Scientist: The target is the ComF family protein from Pusillimonas noertemannii: MLAPAFDRVVAALDYVPPVDQLILQFKNAGKFHHARFMAELLAQAVRHASPQVERITIVLPVPSSRQALRRRGFNPAGEIARQLAARLGLAYRPGLLLRSGEGASQKQLGRAARTGPQAGRYQCVGPVEGAAVAVVDDVLTTGATLHAVAVALKKAGAARVVGLVAARTPYRQD

The starting minibinder is: MKSKSELLAEFEVKSPNGIVLKIELYKREDSKGGYYIRVSPNGDDKYFRANLFFDNDEDAEKFAERFKDFLEDFIKDL

Predicted structure:
Amino acid sequence: MLAPAFDRVVAALDYVPPVDQLILQFKNAGKFHHARFMAELLAQAVRHASPQVERITIVLPVPSSRQALRRRGFNPAGEIARQLAARLGLAYRPGLLLRSGEGASQKQLGRAARTGPQAGRYQCVGPVEGAAVAVVDDVLTTGATLHAVAVALKKAGAARVVGLVAARTPYRQD
Amino acid sequence: MKSKSELLAEFEVKSPNGIVLKIELYKREDSKGGYYIRVSPNGDDKYFRANLFFDNDEDAEKFAERFKDFLEDFIKDL
């Protein structure tokens, strides 16, 4: 069984109806007041998660591709991350994580290596040694993107990587 | 193990399309500063919740009202 490279996920909401429609509206309609409230919900979830998420010092979003950014006009994860960092009093460092290997480079590696669809896509380009880094995304389903980001951050020396997501797929059994 | 929660506030929002959400703010008695909001579409069987942390009941209640307003605005567009 493969263990994910990220250490923990904190979610504000379960990704169930009608939250799925809420996320869709945010991504497509650019409702920035929704991003503010989602960041508030996520900040509360982080505070509620207690000591396991303490000592986060750096907040950064999963980067959008250039194509997605041109289509939408913004990075949804970025807007949430920026407002979350402000509410938690943490450093907002989106420039530490670059999306690399986009396009032709990824195509070449995908044929030869079979290393997973997100392998090598992200690179950490600044100081994270010993830090607990929070990585923000709008939805977590399989965790593949967060895993690839966490691999890059851990390679650069991050001590912990915590995913902070607006919504995640739950399994609920009572 | 059991946990105790005290209901502090309750709201209902309804869209013109007939969508109804019941919104309940609970205070957790087993943790300092712990609260949650439970949201139940159509009133009962399935719900989702948001876990919250506040220093006092007044701040939690103000947040719950803002959450109600947010959800009311959201469901108008459904």

Colleague: Every structure and binding outcome here is computed, not measured.

Scientist: What happens with F54Y and R66E in the binder?

Colleague: Predicted binding is weaker. Loop residue 54 trades packing on target Q44 for a hydrogen bond to target E40. On the binder's helix, residue 66 switches its salt bridge from target E40 to R36, and binder F74 loses target P18. The new polar pairings apparently don't compensate, though neither swap can be blamed alone.

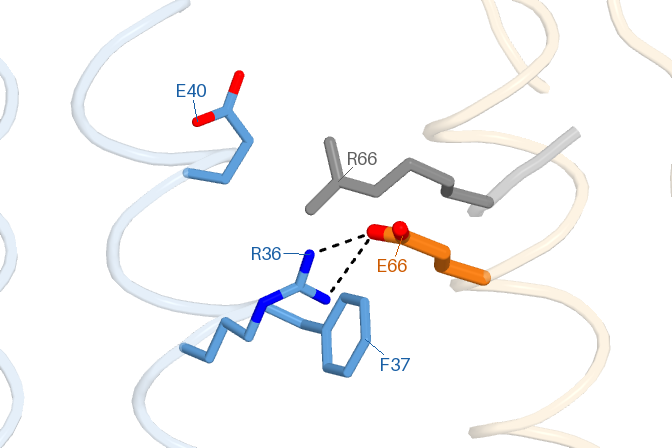
R66E near target R36, F37 and E40, with the old side chain gray, the new one orange and target residues blue. Dashes in these pictures mark polar contacts in a single prediction; only those that persist from model to model count as bonds in the text.

Scientist: What about D44Y, in a binder loop?

Colleague: It is predicted to be tolerated, with essentially no change. Neither side chain touches the target consistently, so the starting design remains the current lead.

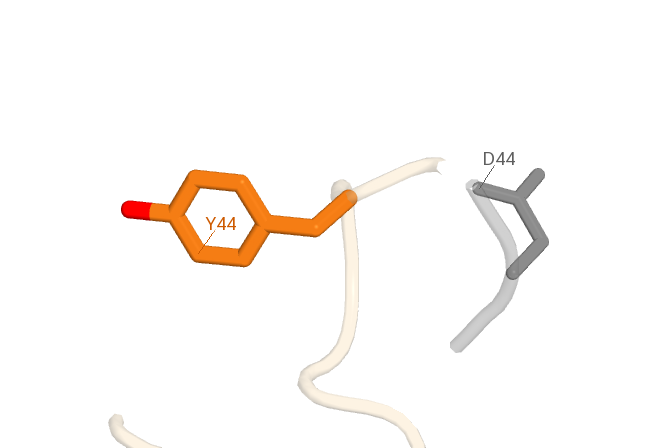
D44Y, with the old binder laid onto the new pose and no target residue close enough to draw.

Scientist: And F67M, on the helix?

Colleague: The modelled interface deteriorates. Methionine packs against target F37 and L41 just as phenylalanine does, so the contacts don't explain it. A rigid ring may fill this hydrophobic patch better than a flexible chain.

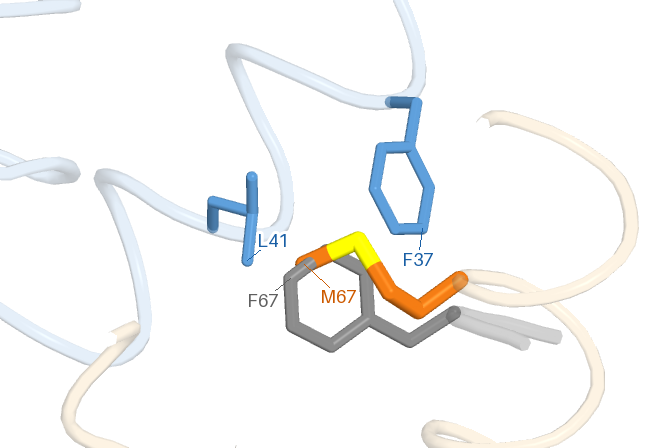
F67M beside target F37 and L41.

Scientist: How does D73A fare, further along the helix?

Colleague: Predicted affinity decreases. The aspartate only grazes target H33 and H34, alanine makes no lasting contact, and binder F74 loses target P18. Even a loosely placed carboxylate may be useful near those histidines.

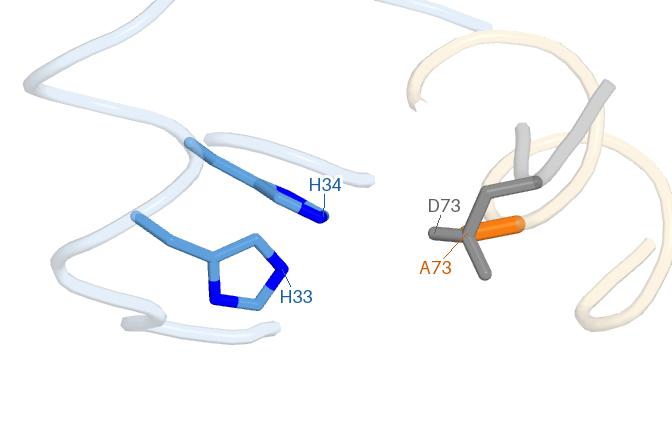
D73A near target H33 and H34.

Scientist: Take N51S together with F70I.

Colleague: That mutant is predicted to be severely damaging, with no reliable binding pose. In the current lead, N51 on the fourth strand rests against target H48, while helix residue F70 packs on target L22, H34 and F37. Isoleucine may not span that patch, but the serine could also contribute.

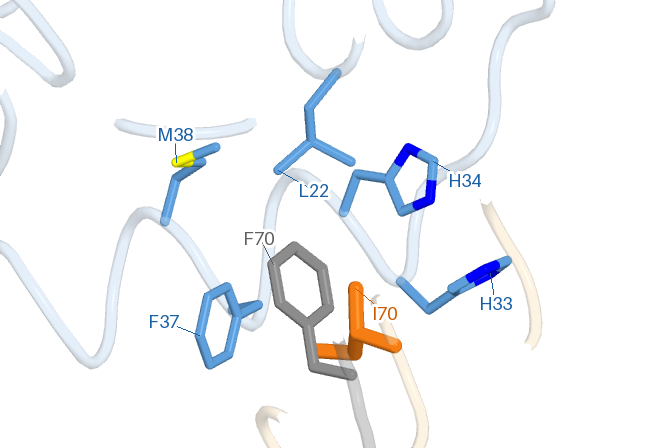
F70I with target L22, H33, H34, F37 and M38.

Scientist: What does A50V do, on the fourth strand?

Colleague: It weakens predicted binding. Both residues just brush target A12, L13 and L41, so the extra bulk adds no real packing. Binder D73 even gains a hydrogen bond to target H34, leaving the decline unexplained.

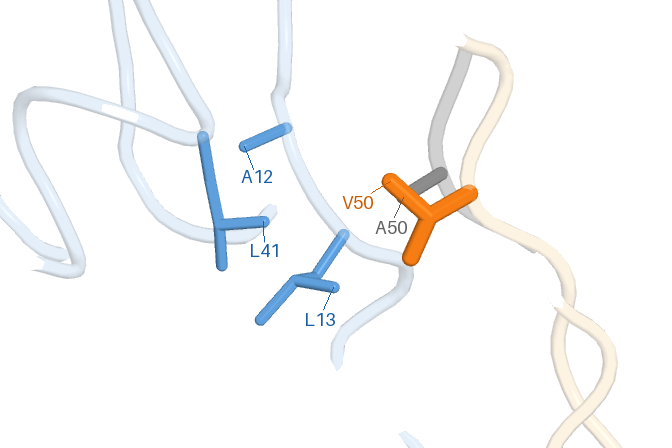
A50V near target A12, L13 and L41.

Scientist: And R28K with L52H?

Colleague: The modelled interface deteriorates sharply, and the binder's placement becomes uncertain. In the current lead, R28 on the second strand hardly reaches target H48, whereas L52 on the fourth packs against target Q44. Making that packing residue polar is the likelier culprit, though the swaps aren't separated.

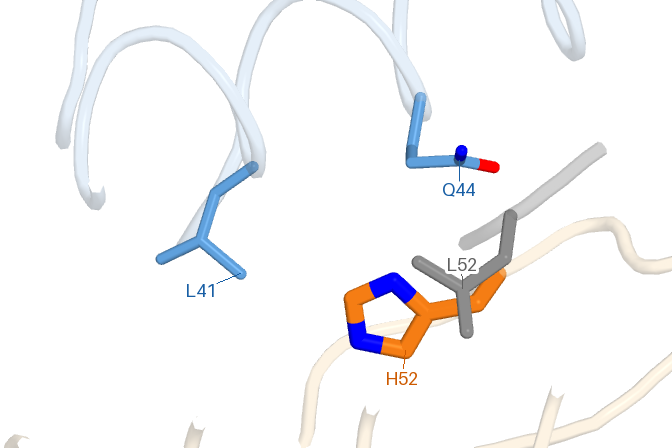
L52H beside target L41 and Q44.

Scientist: What comes of combining Y35Q, F48W, F63H and L78I?

Colleague: Predicted affinity falls steeply, and no pose can be trusted. Binder Y35 has no regular target contact, but the other swaps all alter packing residues: F48 against target L13, P18 and V19, F63 against F37 and L41, and terminal L78 against Q21. Crowding from tryptophan or polarity from histidine might be responsible.

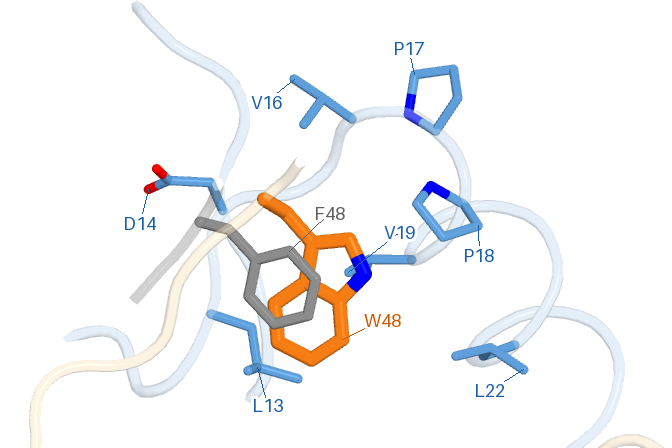
F48W with target L13, D14, V16, P17, P18, V19 and L22.

Scientist: How about F53V with F74M?

Colleague: Predicted binding is stronger, and this mutant becomes the current lead. Residue 53 keeps its backbone hydrogen bond to target Q44 and its packing on R47, and adds H48. Valine also suits a strand. Helix residue 74 gives up target P18, Q21 and Q25, keeps L22 and reaches H34, to which binder D73 now hydrogen-bonds. Either swap could supply the gain.

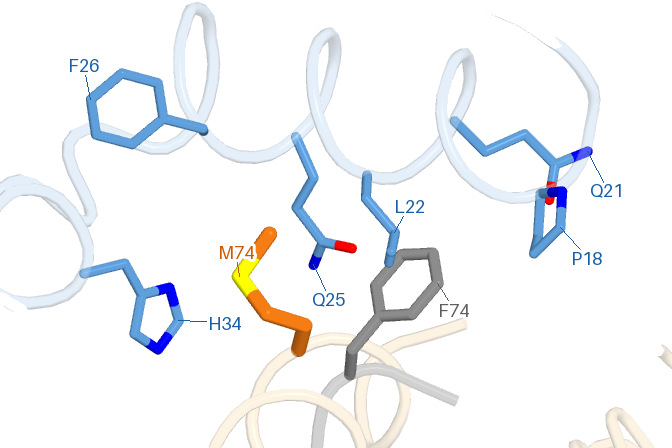
F74M with target P18, Q21, L22, Q25, F26 and H34.

Scientist: What follows from A50K, F54Y, F70Y and D73S together?

Colleague: They are predicted to be highly damaging, leaving no dependable pose. Lysine puts a charge where alanine skims hydrophobic target residues. The tyrosines add hydroxyls where the binder packs on target Q44 and on H34 and F37, and serine replaces the aspartate bonded to H34. Any of these could hurt.

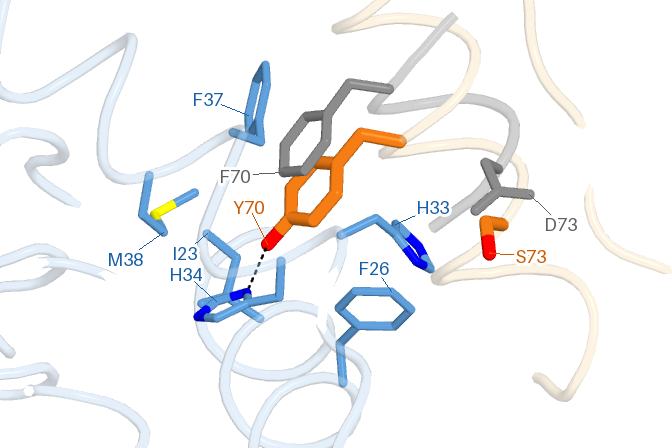
F70Y and D73S with target I23, F26, H33, H34, F37 and M38.

Scientist: And F54L by itself?

Colleague: The modelled interface improves, so the swap joins the current lead. Leucine packs on target Q44 as phenylalanine does, suggesting this loop position needs no ring. Elsewhere, binder M74 picks up target F26 while binder D77 loses its salt bridge to target K31, so the source of the gain is unclear.

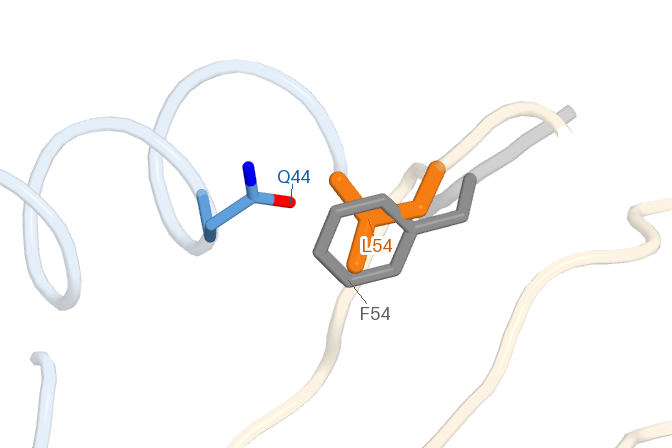
F54L beside target Q44.

Scientist: What about F48R with V53H?

Colleague: Predicted binding is much weaker. Residue 48 leaves hydrophobic L13 and V19 on the target for D14 and V16. Histidine at 53 retains the backbone bond to target Q44 but loses R47 and H48. Both ends of the strand give up packing, which plausibly explains the drop.

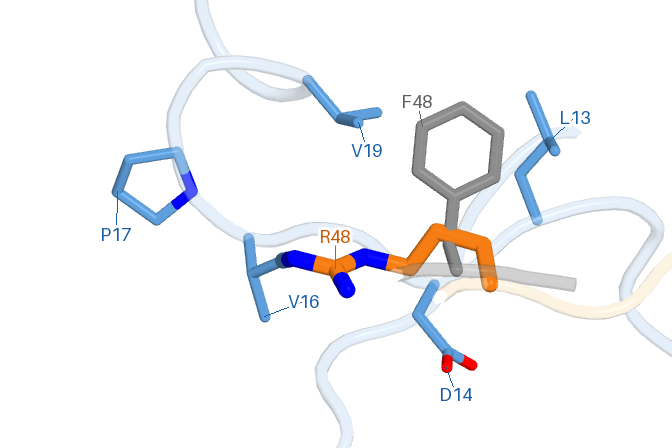
F48R with target L13, D14, V16, P17 and V19.

Scientist: Consider R28M, F63V, D73S and M74E.

Colleague: Predicted affinity decreases greatly, with no convincing pose. Binder R28 makes no sustained target contact, but valine shrinks the side chain covering target F37, E40, L41 and Q44. Serine replaces the hydrogen-bonding partner of target H33 and H34, and glutamate brings a charge toward target L22 and F26. Their separate costs are unknown.

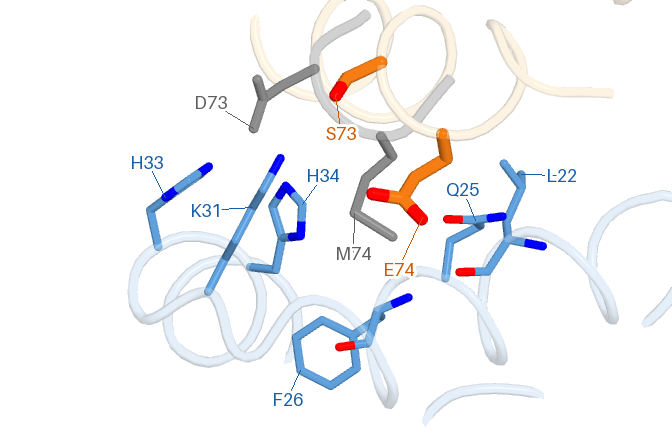
M74E and D73S with target L22, Q25, F26, K31, H33 and H34.

Scientist: And P41Q, D44Y, F48A and M74F?

Colleague: The combination is predicted to be advantageous, and all four swaps enter the current lead. Residue 41, on the third strand, still packs on target P18, and Y44 now meets target P17. Alanine at 48 gives up packing on target L13 and V19, merely skirting D14, V16 and V19. The restored F74 covers target Q21, L22 and Q25, letting go of F26 and H34.

Meanwhile, binder V39 gains target P18, binder F70 regains L22, and binder R49 forms a backbone hydrogen bond to D14. A smaller residue 48 may let the sheet settle closer, but no swap earns individual credit. D44Y alone was neutral in the starting design, so any benefit from it probably depends on context.

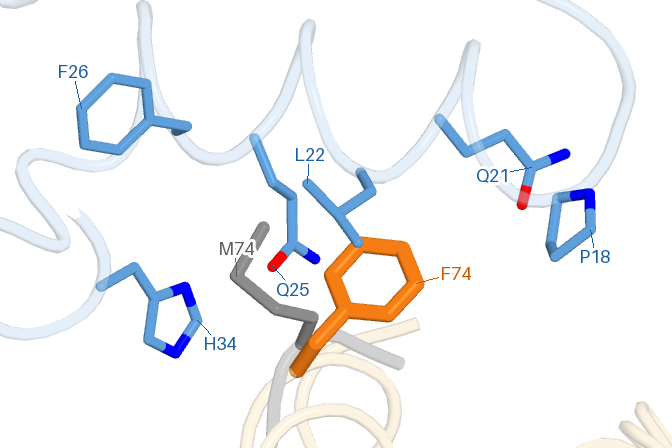
M74F with target P18, Q21, L22, Q25, F26 and H34.

Scientist: What does L78Y do at the binder's C-terminus?

Colleague: Predicted binding is about the same, and the current lead keeps leucine. Either residue only lightly touches target Q21 and Q25, so the ring appears to add little.

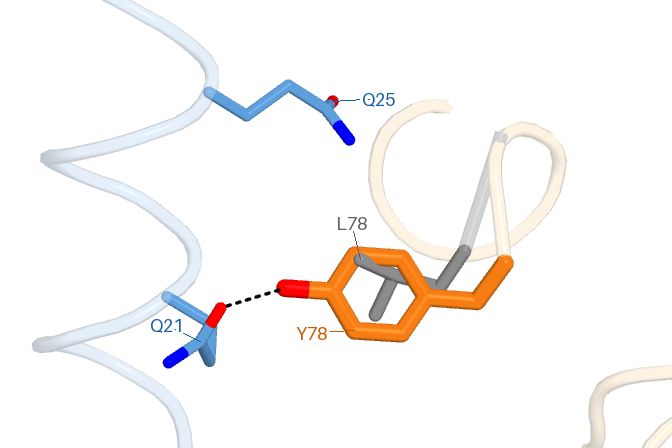
L78Y near target Q21 and Q25.

Scientist: How does V39K fare, on the third strand?

Colleague: The modelled interface deteriorates drastically, and the pose is no longer well defined. Valine packs against target P18, whose nonpolar ring offers nothing to a charge. Lysine probably spoils that fit, and may also unsettle the binder's sheet.

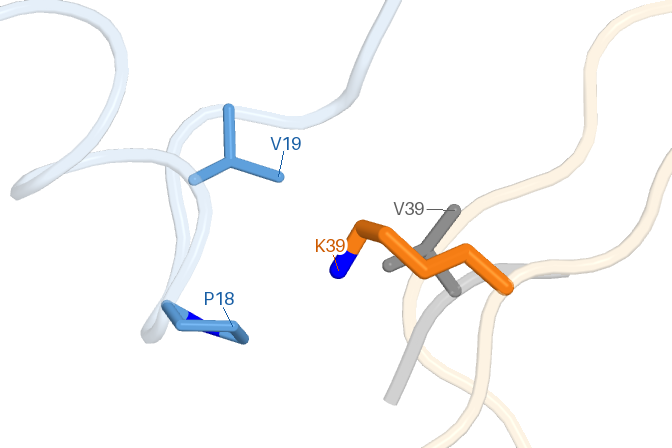
V39K beside target P18 and V19.

Scientist: And A48R?

Colleague: Predicted affinity drops a long way. Arginine packs on target D14 and V16 and forms a salt bridge with D14, and binder L71 gains target L22. However, binder R49 loses its backbone bond to D14. The long side chain may hold the strand away, at a cost the ion pair cannot repay. Arginine here also featured in the much weaker mutant with V53H.

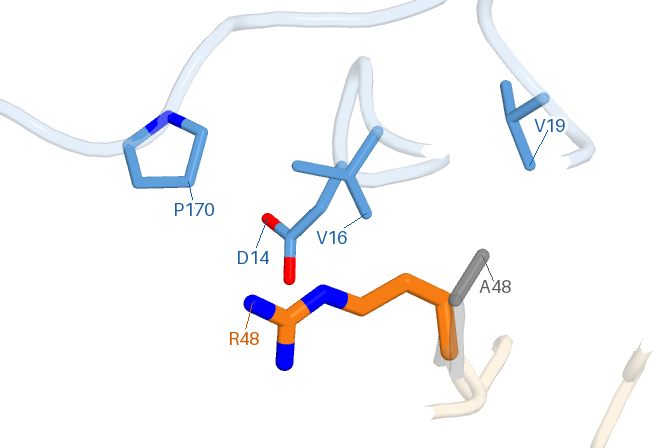
A48R with target D14, V16, V19 and P170.

Scientist: Which design is best overall?

Colleague: The current lead, carrying P41Q, D44Y, F48A, F53V and F54L. It has a confidently modelled interface and far stronger predicted binding than the start: MKSKSELLAEFEVKSPNGIVLKIELYKREDSKGGYYIRVSQNGYDKYARANLVLDNDEDAEKFAERFKDFLEDFIKDL

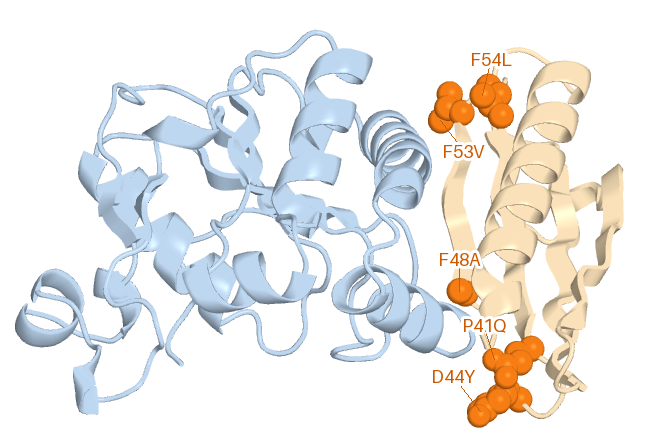
The final complex, with the target pale blue, the binder pale orange and side chains that differ from the start as orange spheres.

Scientist: So what does this target want from a binder?

Colleague: The predictions favor a hydrophobic helix face, with binder F63, F67 and F70 covering target F37 and L41, and F70 and F74 meeting L22. The ring at 67 is preferred over methionine, which is workable at 74. Around that face, binder R66 pairs with target E40, D73 with H33 and H34, and D77 with K31, although that last bridge appears dispensable.

On the sheet, they favor nonpolar V39 against target P18, supported by binder L21 and Q41, with Y44 on target P17. Binder L52, V53 and L54 provide aliphatic packing along target Q44, R47 and H48, while the backbones of 49 and 53 bond to target D14 and Q44. Alanine suits positions 48 and 50, and 78 accepts leucine or tyrosine.

They argue against lysine at 39, arginine at 48, valine at 50 and alanine at 73, and more tentatively against polar replacements for packing residues. A new salt bridge is a poor trade in these models when it displaces packing or a backbone hydrogen bond.